The starting design is an antibody Fv directed at a helix-turn-helix transcriptional regulator from Acidimicrobiia. All structures and binding effects described here come from computer modelling, not from experiment.

Target sequence: MAKSDSPIGTSVEAHNEQRSARSHKFRETQERLRPFEEIARVVIMRRAELGLTQQELAERMSTTKSVVSRIESGQHRSGTDTLRRLAQALDGHAVIGFEFDSAQPTTPDLVRL

Starting design: VH: EVKLLESGPGLVQPSQTLSLTCTVSGFSLSDYVVSWVRQPPGKGLEWIAAIYVLGDKKYNSALKSRLSINRDTSKSQVFLKMNSLQTEDTAIYFCTRFDMPTGGFYWGPGTMVTVSS VL: DIQMTQSPPSLSASLGDKVTITCQASQDISNRLAWYQQKPGKAPRQLIRYASTLLLGTPSRFSGSGSGRDFSFSISNVASEDIASYYCLQYDEGNTFGAGTKLEIK

Predicted complex (target, then binder):
């Protein structure tokens, strides 16, 4: 995000092709990270609900505080093993599902990791 | 049954590199922290390094420049390397399973490493 | 790294005495402090965790107290089987053992 509060809310569109190119690369990186930013927000909220510090969550996960901090920053792609352990440490389970295009509404299939 | 078993060279010369292997059984390296602790003869315990469940590592800062810890989860092995050995590195080296929430350790029997000309 | 200063380095006690060992951390470690007993030729055994919580099987004559930076460990009614070295361990950030205290019985 270049230097505005929101790419949507900025009154200044990049007319400069140089700035536009850098904005495109930044936006592409942010799109790749979006699922992990959303995961990070869920983790932060659930950790707060449980009254846990980052250190306490790291202890439950048998990992370092640095790893928890990186997850909660939303700037790192976590693997399925990490997500499974994270969910367990937050008194839950990680699930994965698929929704397929269909002429009729369907319920997504969920698999516990 | 939880077991940890260290193997190493026994006798090494100063300036050489120590290579230790810990082979574990009864648990998965993907689920538990493994660490190394050493004890010079007649002296206290010194924590050296750990590899955590997600592959993240920590080292004793006084030794960090000489240390490397790695693992092969599929072979149930943890490796410790220490460069530039000196006689002060003579100790029993223990492989341990560390329980972060409680501060508990499961200990291997240890392997003696003597650094001498 | 967090430094742990353990005192005294050695103690000589008579049977039935009360002895006290202290550890001081270089920074606040909350209650992330354990006490270990090591007898010659054996692996260390955890006696206390969370500064004051006795493990199952730890005799009630052992006790621990403290939080933050200052911690104490006491043995009431010292017995001959208490001959050992005792170590504190911080487990808040990484791990650090204190230098140890050798307990001897007169």
């Amino acid at each position: 995000m270049a230097k505005s509060d929101s790419p949507i809310g900025t009154s200044v569109e990049a007319h400069n092709e140089q700035r536009s190119a850098r904005s495109h690369k930044f936006r592409e990186t942010q799109e790749r990270l979006r699922p992990f930013e959303e995961i990070a927000r869920v983790v932060i909220m659930r950790r707060a609900e449980l009254g846990l510090t980052q250190q306490e969550l790291a202890e439950r996960m048998s990992t370092t505080k640095s790893v928890v901090s990186r997850i909660e920053s939303g700037q790192h792609r976590s693997g399925t093993d990490t997500l499974r352990r994270l969910a367990q440490a937050l008194d839950g389970h990680a699930v994965i599902g698929f929704e397929f295009d269909s002429a009729q509404p369907t319920t997504p299939d969920l698999v516990r990791l | 049954e939880v077991k940890l078993l260290e193997s190493g060279p026994g006798l090494v010369q100063p300036s050489q590199t120590l290579s230790l292997t810990c082979t574990v059984s009864g648990f998965s390296l993907s689920d538990y922290v493994v660490s190394w602790v050493r004890q010079p003869p007649g002296k206290g315990l010194e924590w050296i390094a750990a590899i955590y469940v997600l592959g993240d590592k920590k080292y004793n800062s006084a030794l960090k420049s000489r240390l490397s810890i790695n693992r092969d989860t599929s072979k149930s092995q943890v490796f410790l390397k220490m460069n530039s050995l000196q006689t002060e590195d003579t100790a029993i080296y223990f492989c341990t399973r560390f329980d972060m929430p409680t501060g508990g350790f499961y200990w291997g029997p240890g392997t003696m490493v003597t650094v001498s000309s | 790294d967090i430094q742990m200063t353990q005192s005294p380095p050695s103690l000589s006690a008579s049977l039935g005495d009360k002895v006290t060992i202290t550890c001081q951390a270089s920074q606040d470690i909350s209650n992330r402090l354990a006490w270990y007993q090591q007898k010659p030729g054996k692996a260390p055994r955890q006696l206390i965790r969370y500064a004051s919580t006795l493990l199952l099987g730890t005799p009630s004559r052992f006790s621990g107290s403290g939080s933050g930076r200052d911690f104490s460990f006491s043995i009431s009614n010292v017995a001959s089987e208490d001959i050992a070295s005792y170590y504190c361990l911080q487990y808040d950030e990484g791990n650090t053992f204190g230098a140890g205290t050798k307990l001897e019985i007169k």

Residues are numbered sequentially along each chain, not by an antibody scheme. The heavy chain sits over a target loop, S62 to T64. Heavy-chain V33 and M100 rest against S62, V53 makes a backbone hydrogen bond with it, and Y52 lies along the loop. Heavy-chain L54 and K58 touch T63 and T64 respectively, while D56 hydrogen-bonds to both threonines.

Target helices flank this loop. On one side, R85 meets heavy-chain S30 and D31. On the other, E56 and E59 form salt bridges with light-chain R32, and Q55 hydrogen-bonds to the backbone of light-chain D92. The best design so far, initially this one, is called the incumbent.

## Small polar side chains

What follows from heavy-chain Y52N/D56N with light-chain D92S?

The mutant is predicted to bind worse. The model cannot place it reliably, so its contacts are unknown. It gives up an aromatic ring along the target loop and a carboxylate bonded to T63 and T64. Either loss could matter, but the substitutions cannot be judged separately.

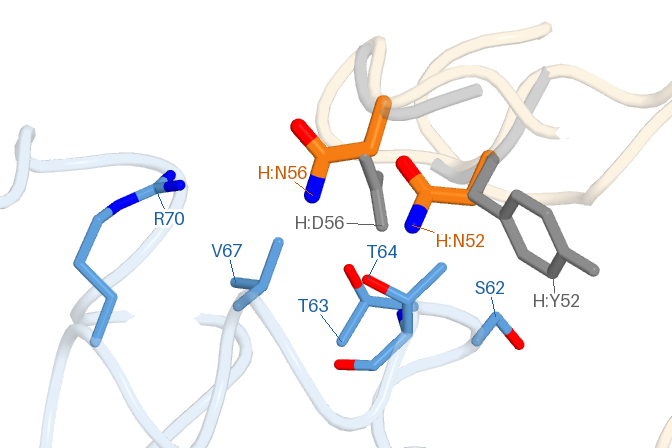
Heavy-chain Y52N/D56N is overlaid on the earlier pose near target S62, T63 and T64, with old side chains gray, new ones orange and target residues blue. Only one of the repeated predictions is pictured each time, with dashes for its possible hydrogen bonds; a bond that most other predictions lack is treated as absent in the text.

## Light-chain position 95

How does light-chain N95S affect binding?

Predicted affinity increases, and N95S enters the incumbent. Neither side chain makes a steady contact with the target. Elsewhere, heavy-chain Y52 stops resting against target S62, and D56 against T64. These changes do not explain the gain, which may be indirect.

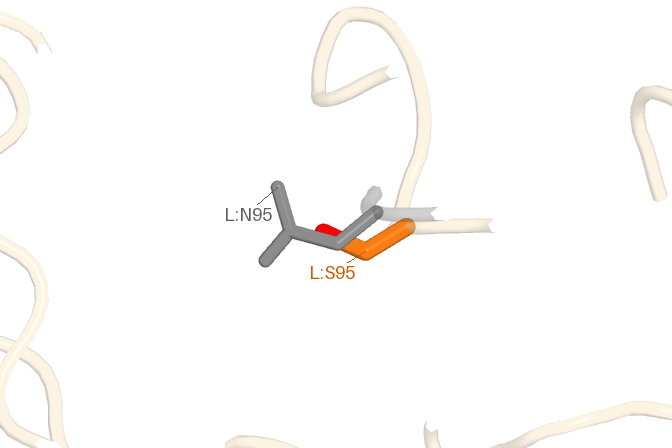
Light-chain N95S is shown, with no target residue near enough to draw.

## A longer acid

What does heavy-chain D31E do?

It is predicted to be tolerated, with no real change, so the incumbent stays. Aspartate forms a salt bridge with target R85, whereas glutamate only grazes R85 and S62. That bridge therefore seems dispensable.

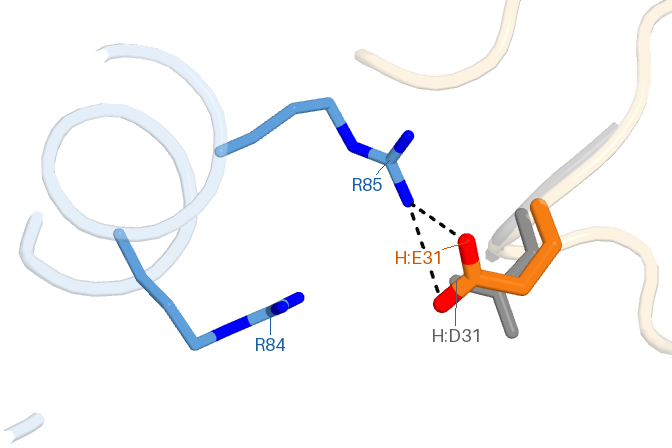
Heavy-chain D31E is shown beside target R84 and R85.

## Around target S62

How does heavy-chain V33H/M100P/P101R fare?

The combination is predicted to be severely damaging, and no dependable pose emerges. In the incumbent, V33 and M100 both lie against target S62, with P101 skimming the same area. Bulkier polar groups may fit poorly here, and moving a proline could reshape CDR-H3, but neither idea is tested separately.

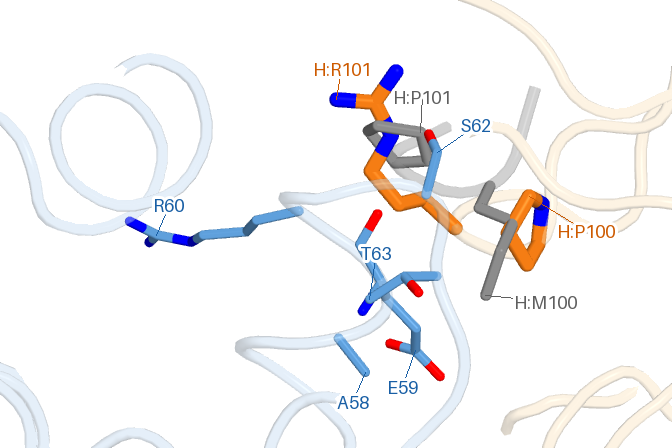
Heavy-chain M100P/P101R is overlaid on the earlier pose near target E59, R60 and S62.

## A larger ring

What is the effect of heavy-chain F98W?

Predicted affinity decreases. Neither ring holds a contact with the target. Heavy-chain Y52 regains target S62 while K58 loses T64, suggesting that the larger ring shifts the binding loops indirectly.

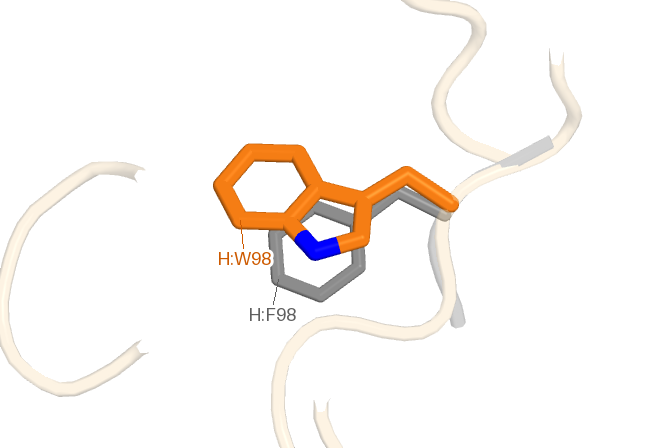
Heavy-chain F98W is shown, with no target residue in drawing range.

## Aromatics in CDR-H1 and CDR-H2

What happens with heavy-chain S30W/Y52F?

This mutant is predicted to bind far worse, and its placement is uncertain. The incumbent's S30 bonds to target R85 through its backbone, and Y52 lies against T63 and T64. Tryptophan adds considerable bulk and phenylalanine removes a hydroxyl; either or both could be responsible.

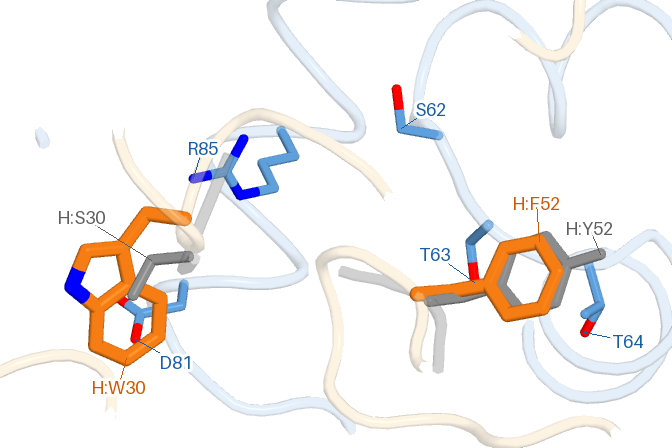
Heavy-chain S30W/Y52F is shown with the target's S62 to T64 loop, D81 and R85.

## Substitutions across both chains

What comes of heavy-chain D31E/T102S with light-chain D92L?

Together they are predicted to be advantageous, and all are carried forward. Heavy-chain E31 again gives up the bridge to target R85, and position 102 has no steady contact before or after. Light-chain D92 holds a negative charge near target E59; leucine removes it and settles against Q55. Relieving that repulsion is a plausible explanation, especially as D31E alone is neutral, but D92L is not isolated from its companions.

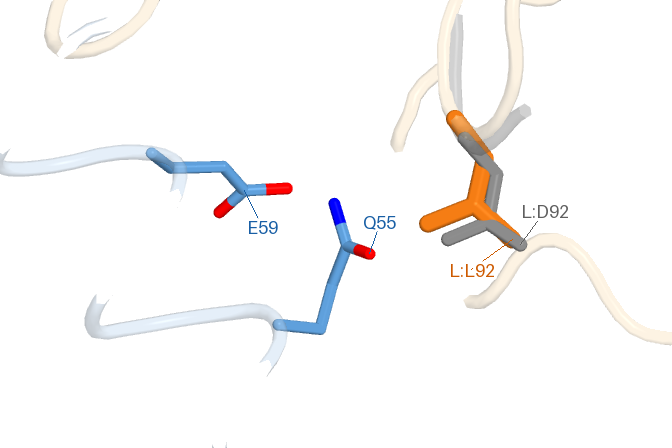
Light-chain D92L is shown beside target Q55 and E59.

## A charge in CDR-H3

How does the design respond to heavy-chain M100K?

Predicted affinity decreases sharply. Methionine lies against target E59 and S62. Lysine loses those contacts and hydrogen-bonds to the T63 backbone, forming no salt bridge with E59. The site appears to value methionine's nonpolar fit, and a partly buried charge may also be costly.

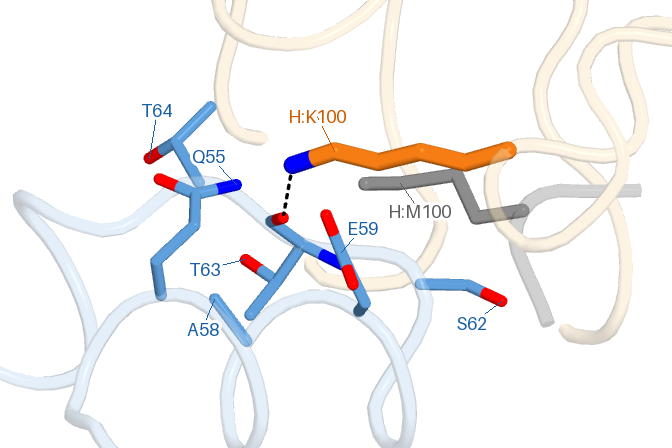
Heavy-chain M100K is shown among target E59, S62, T63 and T64.

## Arginines and a leucine

Where does heavy-chain Y52R/K58R/P101L lead?

The mutant is predicted to bind much worse, with no trustworthy pose. The incumbent's Y52 and K58 both meet target T64. Arginines may crowd that spot, and losing P101 may loosen CDR-H3, but the cause remains unresolved.

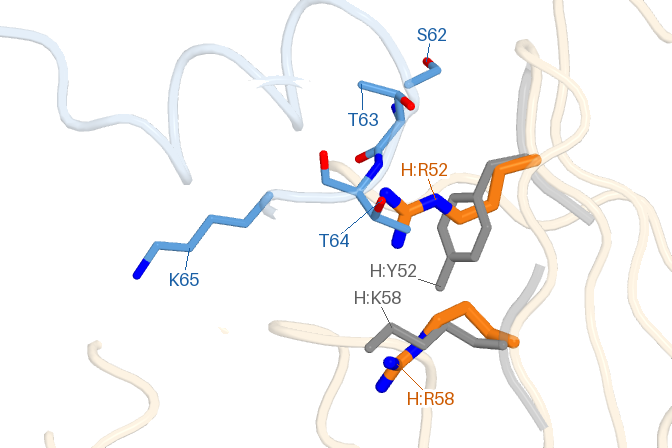
Heavy-chain Y52R/K58R is overlaid on the earlier pose near target S62 to K65.

## The CDR-H2 glycine

What does heavy-chain G55D change?

Predicted affinity is essentially unchanged, and the substitution is not kept. Although its neighbours touch the target, position 55 makes no steady contact as either residue, which probably leaves room for aspartate.

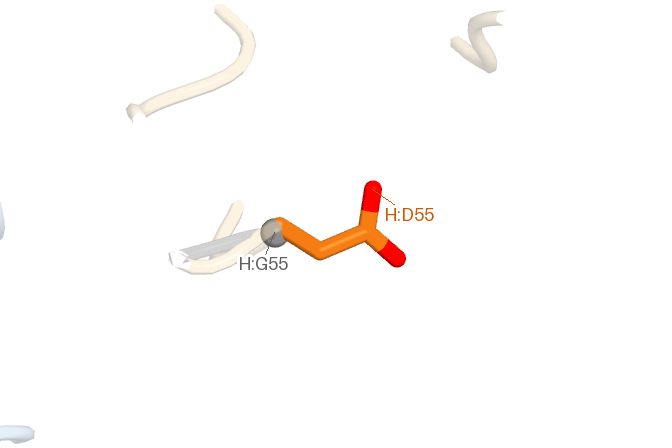
Heavy-chain G55D is shown, with no target residue close enough to include.

## Facing the acidic helix

How does light-chain R32Y perform?

It is predicted to be highly damaging. Arginine forms a salt bridge with target E59. Tyrosine lies against Q55 and E59 and hydrogen-bonds to E59, as light-chain Y50 now does too. These neutral contacts apparently cannot replace a complementary charge.

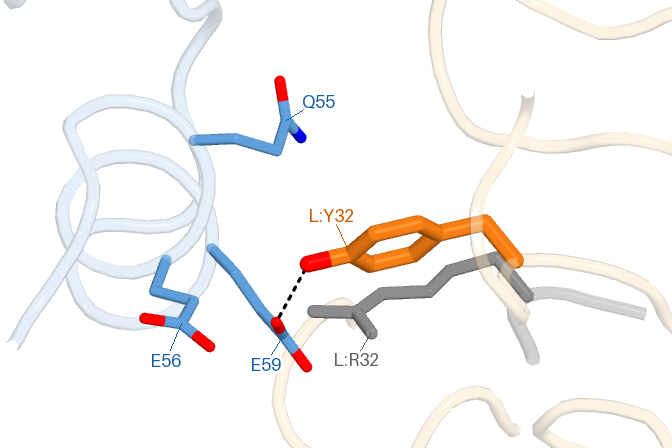
Light-chain R32Y is shown facing target Q55, E56 and E59.

## A hydroxyl in CDR-H2

What results from heavy-chain L54T?

The mutant is predicted to bind worse. Threonine keeps leucine's contact with target T63 and adds a hydrogen bond to it. However, heavy-chain D56 loses its bonds to T63 and the T64 backbone, pairing with target R70 instead, and heavy-chain M100 now reaches T63. The new interactions seem a poor exchange for the original D56 network.

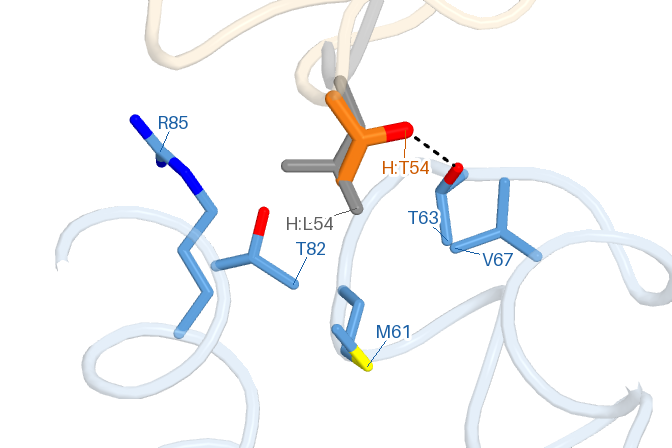
Heavy-chain L54T is shown near target T63, V67, T82 and R85.

## The ends of CDR-H3

What does heavy-chain F98W/G104L bring?

Predicted affinity increases, and both substitutions join the incumbent. Neither position contacts the target steadily, before or after, so contacts offer no explanation. The pair might brace CDR-H3. F98W alone is predicted to be damaging in an earlier background, so its effect may depend on L104 or the other intervening substitutions; G104L is not tested alone.

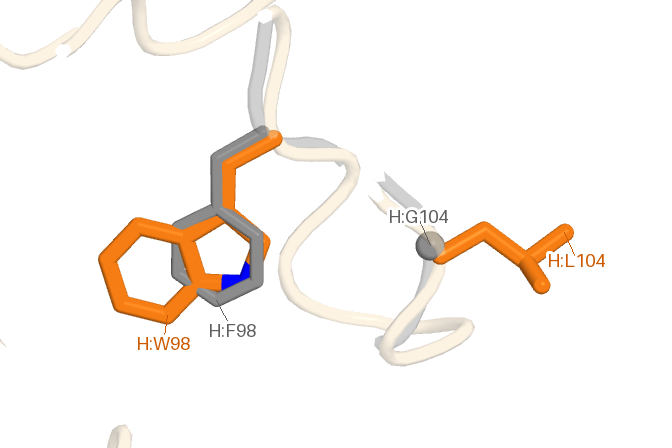
Heavy-chain F98W/G104L is shown, with no target residue near enough to appear.

## Opposite edges of the site

What about heavy-chain S30R with light-chain L92V?

The pair is predicted to be tolerated without a clear gain, leaving the incumbent in place. Heavy-chain R30 keeps the backbone bond to target R85. Light-chain V92, like leucine, rests against target Q55 and bonds to it through the backbone. Such bonds can survive a change of side chain, which fits the outcome.

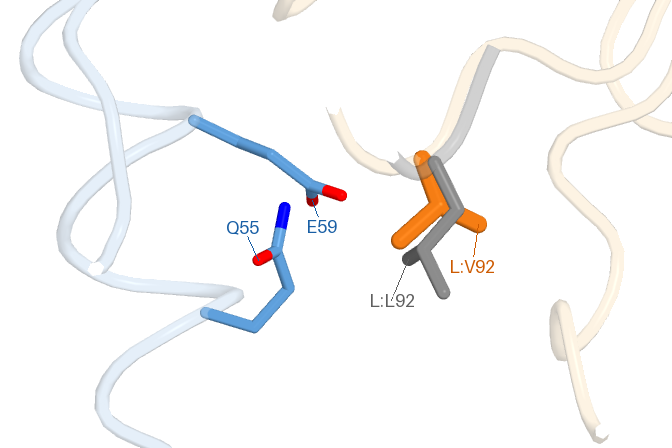
Light-chain L92V is shown next to target Q55 and E59.

## One side chain smaller, one larger

How does heavy-chain D56A with light-chain L92F compare?

This mutant is predicted to bind worse. Alanine only brushes target T63, T64 and V67, losing aspartate's hydrogen bonds, while heavy-chain L54 gains contact with target R85. Light-chain F92 preserves the Q55 contacts. D56A is thus the likelier cause, though it is not isolated.

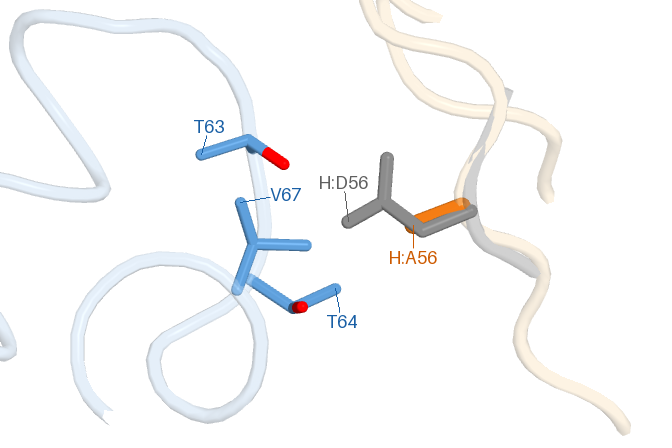
Heavy-chain D56A is shown beside target T63, T64 and V67.

## Redistributing bulk

What is the outcome of heavy-chain S30Y/V33L/L54G?

Predicted affinity decreases greatly. Y30 loses the backbone bond to target R85, L33 scarcely reaches S62, and G54 gives up leucine's contacts with T63 and T82. Heavy-chain D56 also loses its hydrogen bonds to the target loop. This echoes L54T and suggests that leucine helps position D56, although the other substitutions may contribute.

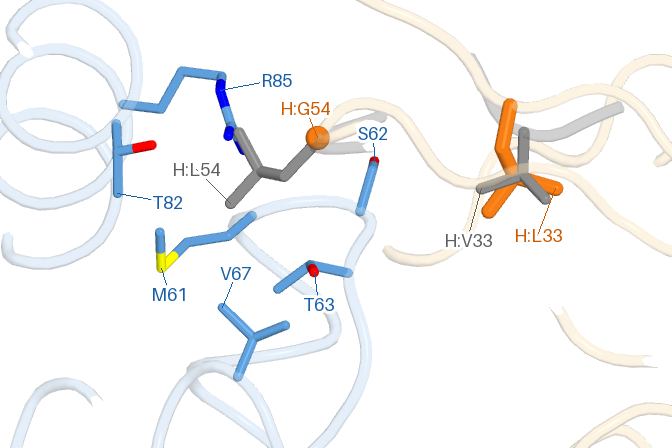
Heavy-chain V33L/L54G is shown near target S62, T63, T82 and R85.

## What the target asks of a binder

The best design overall carries heavy-chain D31E/F98W/T102S/G104L and light-chain D92L/N95S. It is predicted to bind far better than the start, with moderate confidence in the modelled interface.

Final design: VH: EVKLLESGPGLVQPSQTLSLTCTVSGFSLSEYVVSWVRQPPGKGLEWIAAIYVLGDKKYNSALKSRLSINRDTSKSQVFLKMNSLQTEDTAIYFCTRWDMPSGLFYWGPGTMVTVSS VL: DIQMTQSPPSLSASLGDKVTITCQASQDISNRLAWYQQKPGKAPRQLIRYASTLLLGTPSRFSGSGSGRDFSFSISNVASEDIASYYCLQYLEGSTFGAGTKLEIK

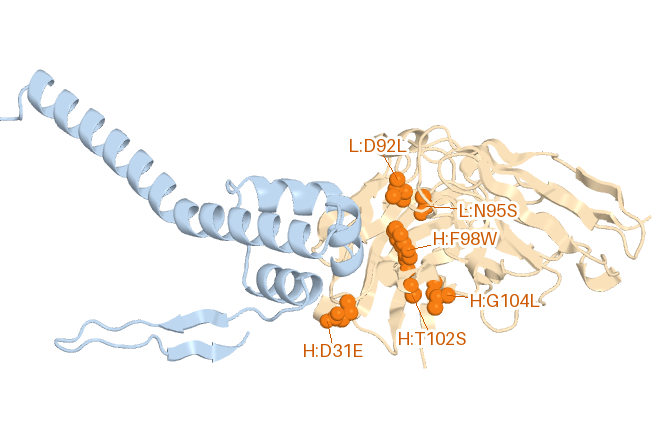
The final complex is shown with the target pale blue, the binder pale orange and side chains that differ from the start as orange spheres.

The predictions favor a close fit around the target's S62 to T64 loop: on the heavy chain, methionine at 100, leucine at 54 and a hydrogen-bonding aspartate at 56. Heavy-chain V33, Y52, V53 and K58 complete that surface and seem worth keeping, though none is tested alone. Near target E59 and Q55, the predictions favor arginine at light-chain 32 and, more tentatively, a nonpolar side chain instead of an acid at light-chain 92. At target R85, the backbone bond from heavy-chain 30 persists, while the salt bridge from 31 appears optional.

The predictions argue against putting lysine at heavy-chain 100, shrinking heavy-chain 54, or trading the light-chain R32 charge for neutral hydrogen bonds. They also favor exploring positions without steady target contact, such as light-chain 95 and the heavy-chain 98/104 pair, judging each substitution in the context of the whole design.